# Designing a nanobody against a bacterial sugar transporter: a residue-by-residue walk-through

The target is a PTS sugar transporter from Arcanobacterium, and the chain used here may be one domain of it. PTS systems bring sugars into bacteria and phosphorylate them on the way in. The binder is a nanobody, a single antibody domain. Residues are counted sequentially along each chain, not by an antibody numbering scheme.

Target sequence: MRITEEVAAERPHLQAEEVVAACGGITNIRRIDGSISRITLFLFDMTLVDVLRLRQMGIYSVVIQKESVQLIIGPEAETLLYKIAEKFGNPEEKF

Starting nanobody: DVQLQASGGGSVQAGGSLRLSCVASQNILRFREMGWYRQVPGSQRERVALIMKQATFYAGSVEGRFTISRDNAKNSIYLQMNNLKPEDSAVYYCRAANSNEYWGQGTQVTVSS

The predicted pose of the binder on its target:
């Protein structure tokens, strides 16, 4: 039996910019919700979702809903949520 | 100087609903995030819900039952708590953060069976 810590991490590091692109870009994302193990992206145009691209990133559970796509990711969900949230821009804190 | 005033707590039977409010003394658009935390005596304060510009996050124990929202015109965030359970009983605290973090005084929620 072959078991190593490195092999057990078959779920690669998820890149926020790749996930956003696979969902039609930041302007296609109305909002996102997250929990400890999943992210739900609410989209303006569901036809822009590239499910194959999401699966190629190692997201094995992709659930298509009426106006959203749910990504079941496990413990990385919160970190990914924060990284995607940053792409909406920060509040007007300068000026 | 930022002040957060939480309100809306109270006593309710299991299955009931409550709506918490948190009013900030400054424009809440200046914060990177705001949210609700809760604490039972003897335990660490736990995160319940967060809200950012276009993102929300929920603890697994409240997902589907609680909804965080924001009203920028009133400098307020809210927590709609539905289908309340005895284990939701706690002091609920409002938090706001940018480069600093700020906490409200808390509001008690008590859910009885």
């Amino acid at each position: 039996m072959r078991i190593t810590e490195e092999v057990a991490a078959e779920r690669p590091h998820l890149q926020a910019e790749e996930v956003v692109a696979a969902c039609g870009g930041i302007t296609n994302i109305r909002r996102i919700d997250g929990s400890i193990s999943r992210i739900t992206l609410f989209l303006f145009d569901m036809t822009l979702v590239d499910v194959l691209r999401l699966r190629q990133m190692g997201i094995y559970s992709v659930v298509i809903q009426k106006e959203s796509v749910q990504l079941i990711i496990g413990p990385e969900a919160e970190t990914l949520l924060y990284k995607i949230a940053e792409k909406f821009g920060n509040p007007e804190e300068k000026f | 100087d930022v002040q957060l005033q939480a309100s809306g707590g109270g006593s309710v039977q299991a299955g009931g609903s409550l709506r918490l409010s948190c009013v900030a003394s400054q424009n809440i658009l200046r914060f990177r995030e705001m949210g609700w935390y809760r604490q039972v005596p003897g335990s660490q304060r736990e995160r319940v819900a967060l809200i950012m510009k276009q993102a929300t996050f929920y603890a697994g124990s409240v997902e589907g039952r609680f909804t965080i929202s924001r009203d920028n015109a009133k400098n307020s965030i809210y927590l709609q708590m539905n289908n309340l359970k005895p284990e939701d009983s706690a002091v609920y605290y409002c938090r706001a953060a940018n480069s600093n973090e700020y906490w409200g005084q808390g509001t008690q929620v008590t859910v009885s069976s």

Every structure and every binding outcome below comes from a prediction model; none was measured in a laboratory.

The site joins a target strand to a neighbouring helix. On the strand, I32 and G34 offer their backbones for pairing, with D33, S35 and R38 close by. The helix presents E78, L81, Y82 and A85, and F88 sits in the loop after it.

The starting nanobody meets this surface mostly through its second binding loop, CDR2. Binder residues Q54, T56 and Y58 pair backbone to backbone with the target strand, while F57 covers G34, S35, I36, E78 and L81. From CDR1, E33 hydrogen-bonds to target Y82. Two framework residues form salt bridges: R47 with E78, and E63 with R38.

Each candidate below changes the best design so far, called the incumbent, and is compared with it.

## 1. E33F

The mutation E33F, in CDR1, is predicted to bind far worse than the starting design, which stays the incumbent. E33 hydrogen-bonds to target Y82 and rests against its ring. With phenylalanine there, the model no longer settles on a reliable arrangement of the two proteins. A likely reason is that phenylalanine's side chain cannot form a hydrogen bond.

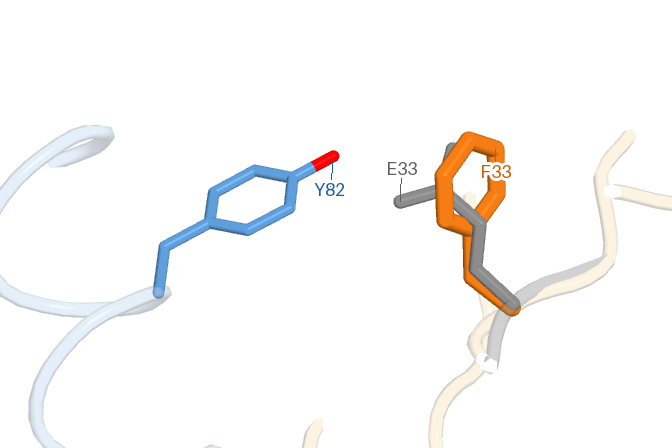
E33F beside target Y82, laid onto the earlier design's pose, with the old side chain in gray, the new one in orange and the target in blue. These views use one predicted model apiece and draw its polar contacts as dashes; the text goes by what most predictions agree on, which may be fewer bonds.

## 2. A55L + F57L

Together, the CDR2 mutations A55L + F57L are predicted to weaken binding greatly, and the incumbent is unchanged. Alanine 55 touches target I32, while F57 spans the strand and the helix from G34 to L81. Neither leucine is placed with confidence. Leucine's extra bulk at 55 may be hard to fit, but the pair was tested together, so the fault cannot be assigned.

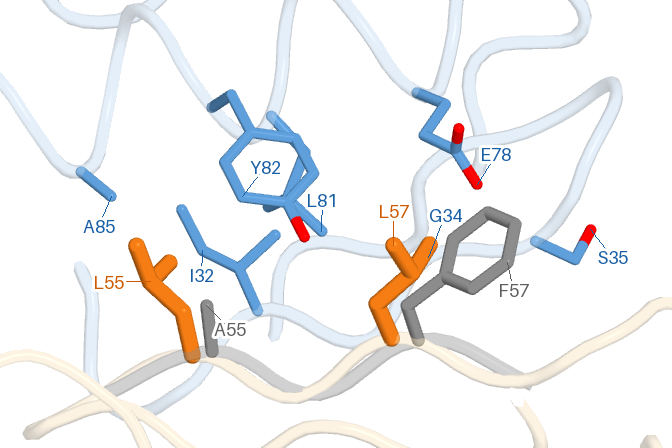
A55L and F57L near target I32, G34, S35, E78, L81, Y82 and A85.

## 3. E33L + Q54D

E33L + Q54D is predicted to bind far worse, so the starting design remains the incumbent. E33 again gives up its hydrogen bond to target Y82, which leucine cannot replace. In CDR2, the side chain of Q54 hydrogen-bonds to the backbone of target R30, and its own backbone pairs with I32. The model finds no dependable pose for the double mutant, and the two effects cannot be separated.

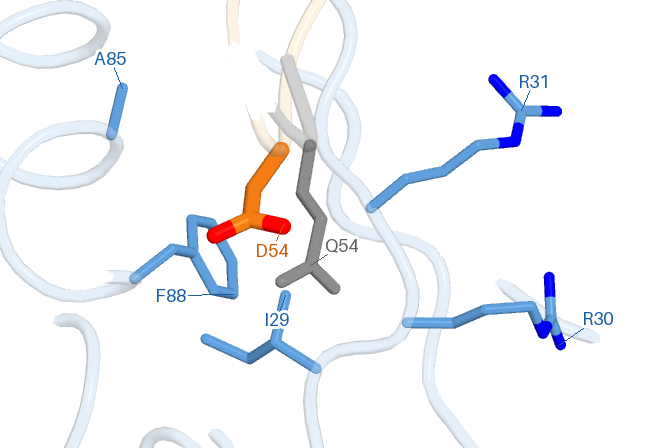
Q54D near target I29, R30, R31, A85 and F88, laid onto the earlier design's pose.

## 4. T56S

The single mutation T56S is predicted to strengthen binding, and it becomes the new incumbent. Position 56 lies in the CDR2 stretch that pairs with the target strand, and serine keeps both backbone links, to I32 and G34. Yet the side-chain hydrogen bond to target D33 disappears, as does the contact between binder L50 and Y82. The listed contacts therefore do not explain the gain.

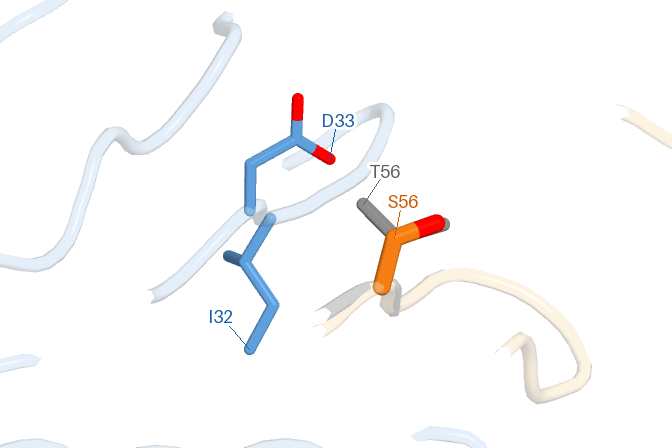
T56S near target I32 and D33.

## 5. Y58E

Y58E, at the end of the paired CDR2 stretch, is predicted to bind far worse; the T56S design stays the incumbent. The backbone pairing with target G34 survives the swap. Binder S56 even gains a hydrogen bond to D33, while binder E63 loses one to S35. Those modest shifts do not account for so large a drop.

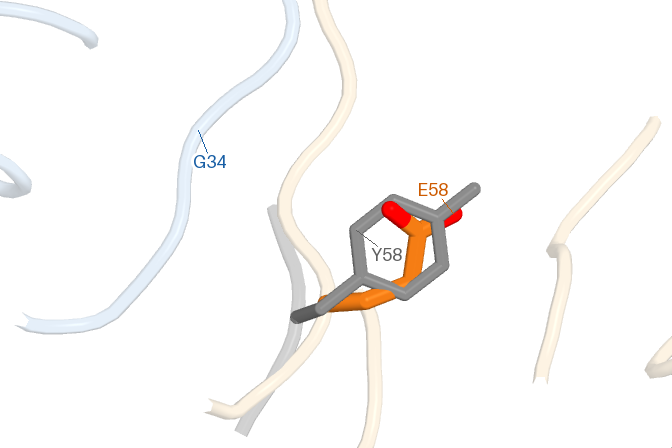
Y58E near target G34.

## 6. Q54F + S56W

Putting two large aromatics into CDR2, Q54F + S56W is predicted to weaken binding greatly, and the incumbent holds. Q54 hydrogen-bonds through its side chain to the backbone of target R30 and lies against R31 and F88. S56 contributes backbone pairing with I32 and G34. No trustworthy pose emerges for the double mutant. Phenylalanine cannot replace glutamine's side-chain hydrogen bond, though tryptophan at 56 may share the blame.

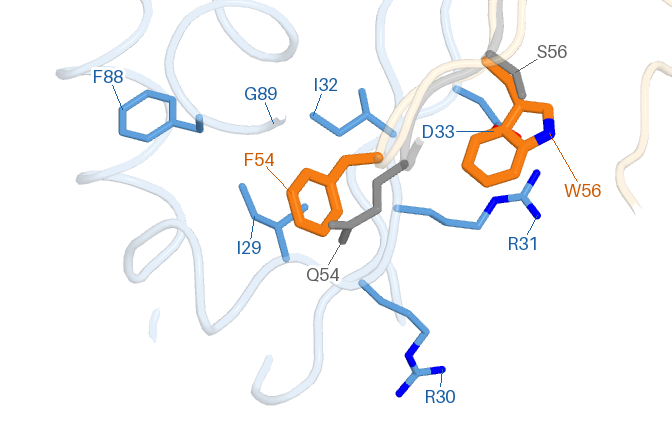
Q54F and S56W near target I29, R30, R31, I32, D33, F88 and G89.

## 7. A55V + S56F

A55V + S56F is predicted to bind better than the incumbent and replaces it. Alanine 55 makes only marginal contact with target I32, L81 and A85; valine sits firmly against all three. F56 keeps the backbone pairing and adds contact with R31. Elsewhere, binder L29 reaches P91, while Q54 drops its hydrogen bond to R30. Valine's larger nonpolar surface plausibly helps, but this pair does not show how much each mutation contributes.

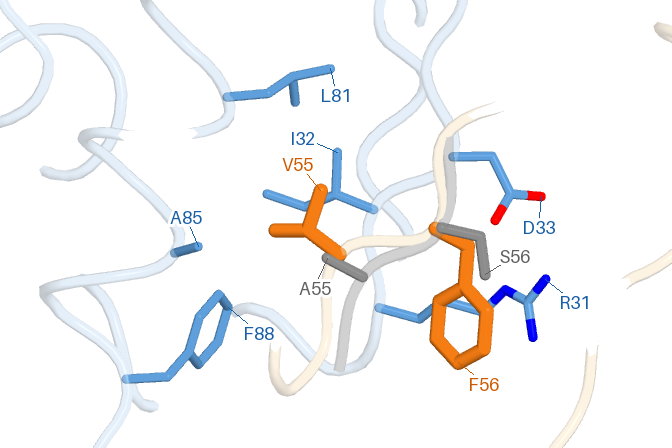
A55V and S56F near target R31, I32, D33, L81, A85 and F88.

## 8. N27K + F56H

N27K + F56H is predicted to bind about as well as the incumbent, so it is not carried forward. Residue 27, in CDR1, has no lasting contact with the target as either asparagine or lysine. H56 keeps both the contact with target R31 and the backbone pairing with I32 and G34. Histidine is also aromatic, which may be why it can stand in for phenylalanine here.

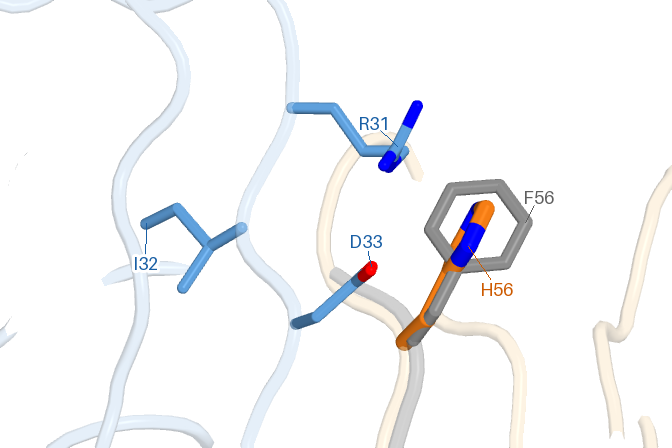
F56H near target R31, I32 and D33.

## 9. F56Y

On its own, F56Y is predicted to weaken binding, leaving the incumbent with V55 and F56 in place. Tyrosine keeps everything phenylalanine has at this position and adds contact with target D33. Binder E63 also touches S35, though L29 lets go of P91. On paper the interface looks no poorer, so the contacts offer no clear reason. A longer list of contacts need not mean a better predicted binder.

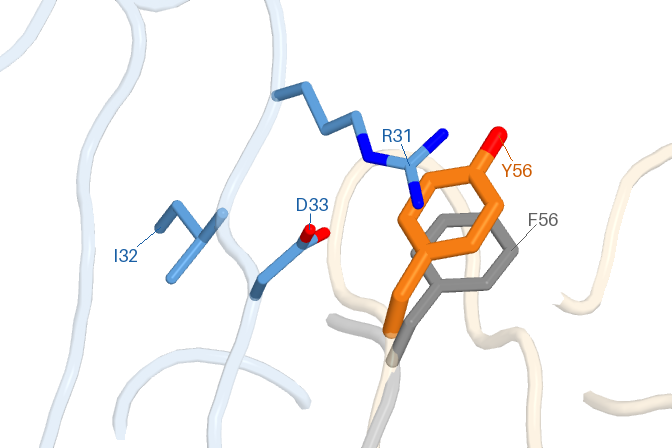
F56Y near target R31, I32 and D33.

## 10. F56V + Y58Q

F56V + Y58Q is predicted to bind far worse, and the incumbent stays. Before the change, F56 lies against target R31, and both positions pair through their backbones with the strand. Afterwards, the model offers no pose worth reading in detail. Valine presents less surface than phenylalanine, which may contribute, but the role of glutamine at 58 cannot be separated from it here.

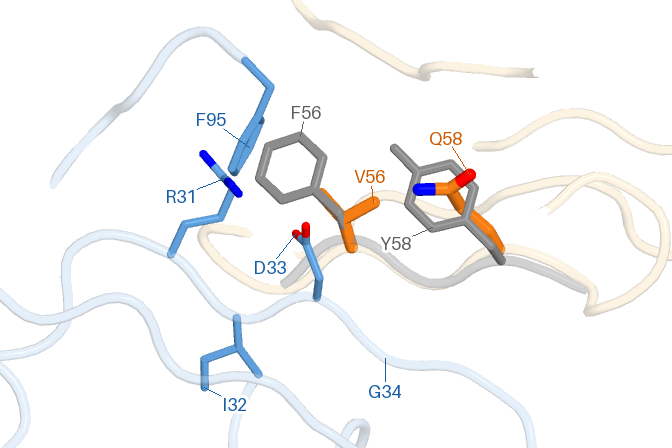
F56V and Y58Q near target R31, I32, D33, G34 and F95.

## 11. K53T + F57M

With K53T + F57M, predicted binding is about the same, and the incumbent is retained. T53 touches target F88 and P91, just as lysine does. M57 gives up G34, S35 and I36 on the strand but holds E78 and L81 on the helix and adds Y82. Methionine, like phenylalanine, is large and nonpolar, which probably helps it keep its place against the helix.

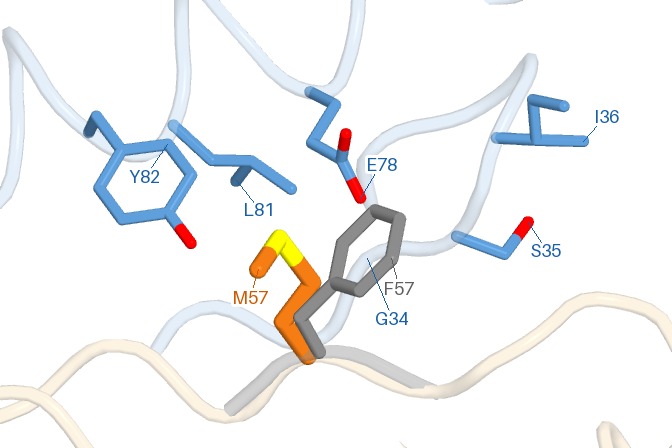
F57M near target G34, S35, I36, E78, L81 and Y82.

## 12. E33L + K53M

E33L + K53M is predicted to bind worse than the incumbent, which is kept. L33 loses the hydrogen bond to target Y82 and finds no lasting contact in its place. M53 stays on F88 but trades P91 for F95. Binder L29 and F57 also lose their contacts with P91 and I36. The missing hydrogen bond is a plausible cost, though K53M may add to it.

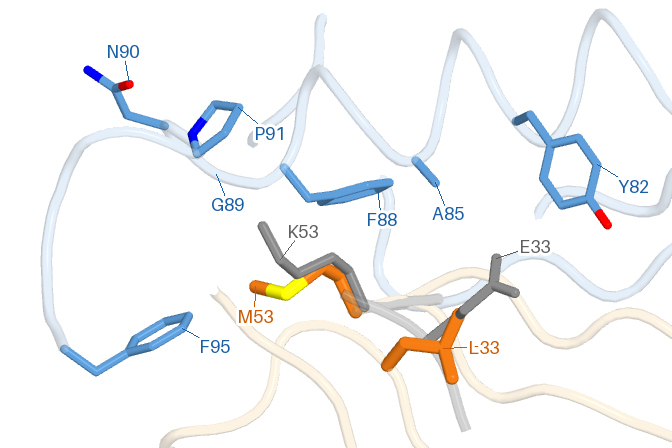
E33L and K53M near target Y82, A85, F88, G89, N90, P91 and F95.

## 13. V55R + Y58F

V55R + Y58F is predicted to weaken binding greatly, so the incumbent does not change. V55 sits against target I32, L81 and A85, a nonpolar patch, and Y58 pairs through its backbone with G34. The model gives no convincing pose for the double mutant. Arginine would bring a charge to that nonpolar patch, a likely problem, but Y58F may also matter.

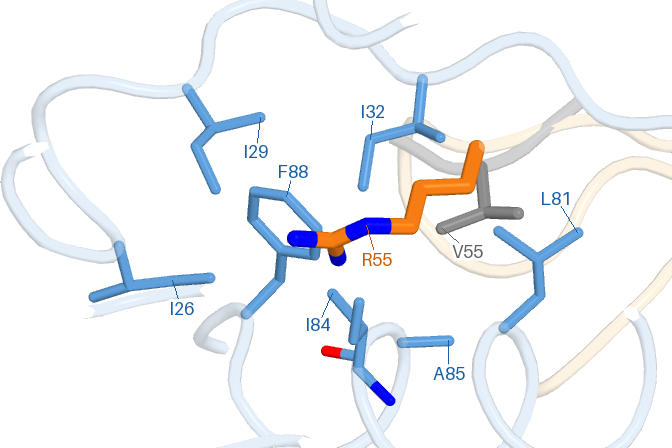
V55R near target I26, I29, I32, L81, I84, A85 and F88, laid onto the earlier design's pose.

## 14. M52L + Y58L

Two leucines in CDR2, M52L + Y58L, are predicted to bind worse than the incumbent, which remains. L52 touches target Y82 and A85 exactly as methionine does, and L58 keeps the backbone pairing with G34. Binder E63 gains S35 while L29 loses P91. These small changes neither explain the loss nor show which leucine causes it.

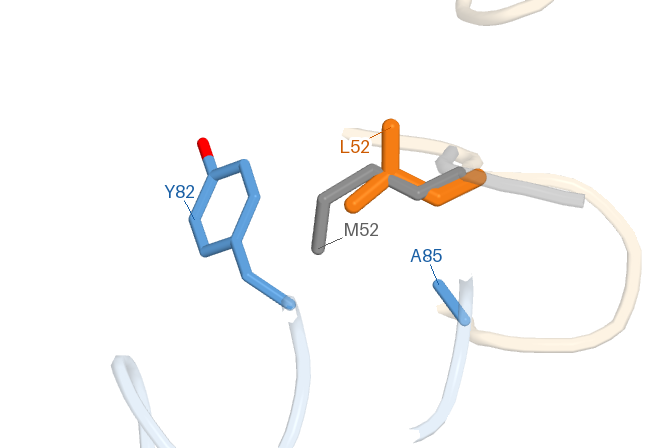
M52L near target Y82 and A85.

## 15. F56V

Tested alone, F56V is predicted to weaken binding, and the incumbent keeps its phenylalanine. V56 still pairs with the backbones of target I32 and G34, but it exchanges R31 for D33. Its smaller side chain probably covers less of the target. The predicted loss is milder than that of F56V + Y58Q, which suggests that changing Y58 to glutamine does further harm.

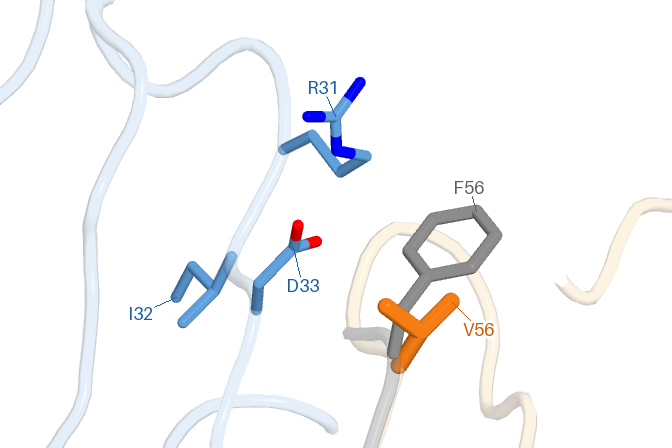
F56V near target R31, I32 and D33.

## 16. F56Y + Y58K

F56Y + Y58K is predicted to bind worse, and the incumbent stands. Y56 again touches target R31 and D33, and K58 preserves the backbone link to G34. Binder R30 gains a salt bridge with target E92, but F57 loses G34 and I36. Since F56Y alone is also predicted to weaken binding, it may account for some of the loss; lysine at 58 shows no sign of repairing it.

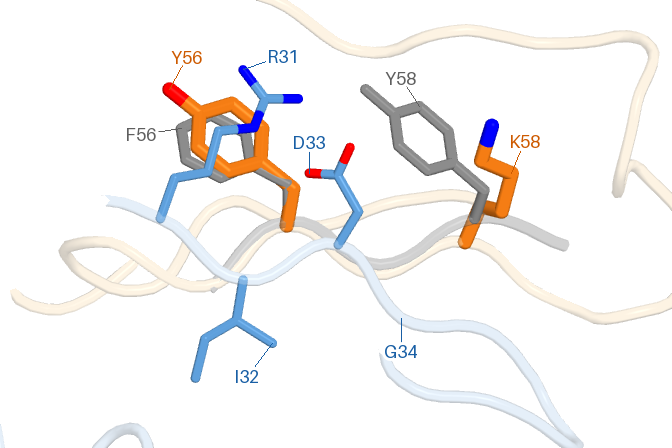
F56Y and Y58K near target R31, I32, D33 and G34.

## 17. V55I + Y58R

V55I + Y58R is predicted to bind far worse than the incumbent, which is kept. I55 holds every contact of valine and adds target I84 and F88. The side chain of K53 gains a hydrogen bond to the backbone of G89, and R58 keeps its pairing with G34. Only L29's contact with P91 is lost. The contacts do not explain the large drop, and the two mutations cannot be told apart.

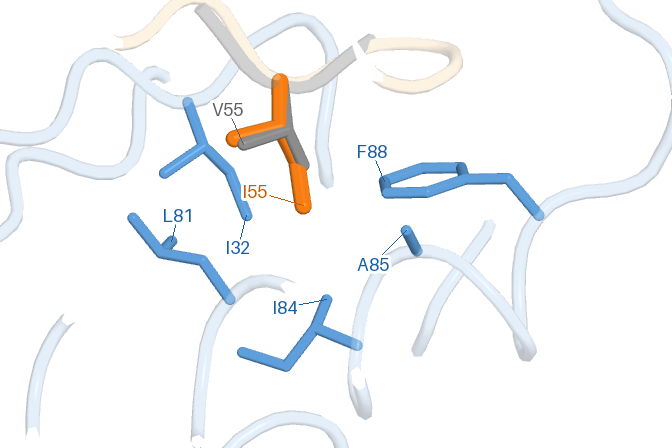
V55I near target I32, L81, I84, A85 and F88.

## 18. L29I + F56K

L29I + F56K is predicted to strengthen binding and becomes the new incumbent. In CDR1, I29 loses the contacts leucine had with target P91 and E92. K56 keeps its backbone pairing but leaves R31 for F95, which binder I51 now touches too. Meanwhile, Q54 forms hydrogen bonds with both the side chain and the backbone of E92. Those new polar links may underlie the gain, but neither mutation can claim it alone.

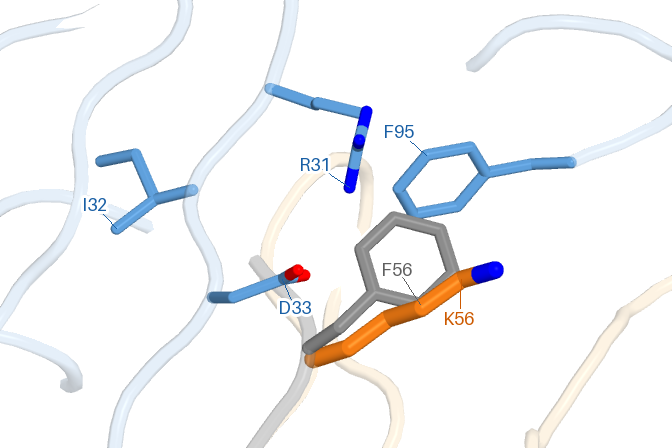
F56K near target R31, I32, D33 and F95.

## 19. R32Y + Q54I

R32Y + Q54I is predicted to bind far worse, and the incumbent stays as it was. R32, in CDR1, lies against target Y82. Q54 now holds E92 by hydrogen bonds and also touches R31, F88 and F95. The double mutant yields no dependable pose. Isoleucine's side chain cannot form those hydrogen bonds, a likely cost, though the loss of R32 may contribute.

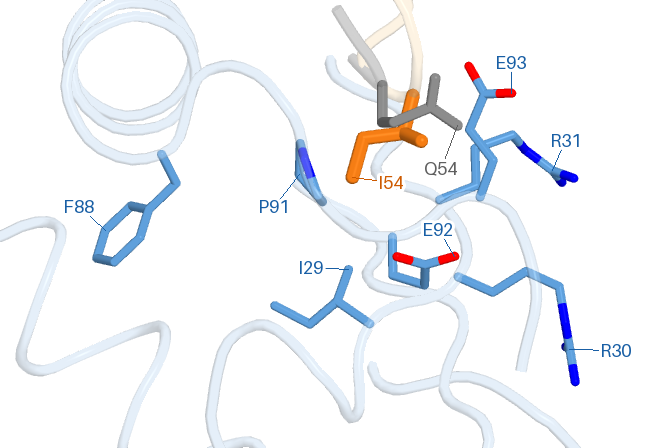
Q54I near target I29, R30, R31, F88, P91, E92 and E93.

## The final design

The best design overall is the one from candidate 18. It differs from the starting nanobody by L29I, A55V and T56K, and is predicted to bind far better.

Final nanobody: DVQLQASGGGSVQAGGSLRLSCVASQNIIRFREMGWYRQVPGSQRERVALIMKQVKFYAGSVEGRFTISRDNAKNSIYLQMNNLKPEDSAVYYCRAANSNEYWGQGTQVTVSS

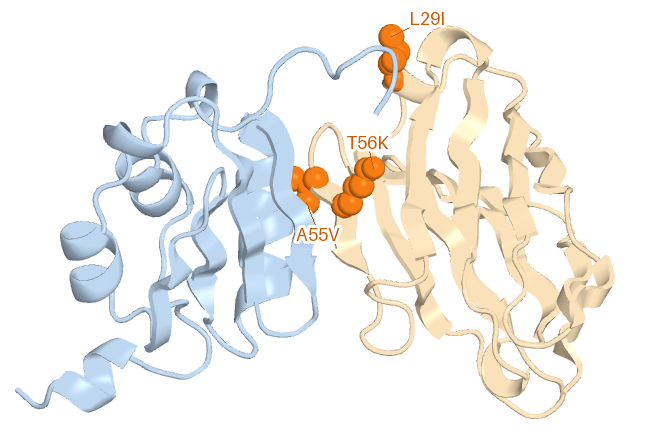
The whole final complex, with the target in pale blue, the binder in pale orange and the side chains that differ from the start as orange spheres.

## What this target wants from a binder

The predictions favor a CDR2 strand that pairs with target I32 and G34, but pairing alone is not enough: several weaker candidates keep it. At 55, they favor a compact nonpolar residue, valine, against I32, L81 and A85. Leucine, isoleucine and arginine all fared far worse there, though always alongside another mutation.

At 33, an acid that can hydrogen-bond to target Y82 is favored over nonpolar replacements. At 54, glutamine is the safest choice, since its polar side chain can reach E92; aspartate, phenylalanine and isoleucine each appeared only in poor pairs. Tyrosine at 58 is best left alone. Glutamate there is predicted to be harmful by itself, and every pair that changed this residue lost ground, for reasons the contacts leave open.

Position 57 calls for a large nonpolar side chain over the helix, and methionine seems tolerable. Position 56 is harder to read: lysine appears in the best design, histidine passed in a pair, and tyrosine and valine each weakened predicted binding compared with phenylalanine.

The salt bridges from R47 to E78 and from E63 to R38 were never tested by mutation, so keeping them is simply prudent. In the final model, framework residues 70 to 73 also meet the target's tail, where D71 lies close to E93, another negative charge. That spot is an untested place to look next.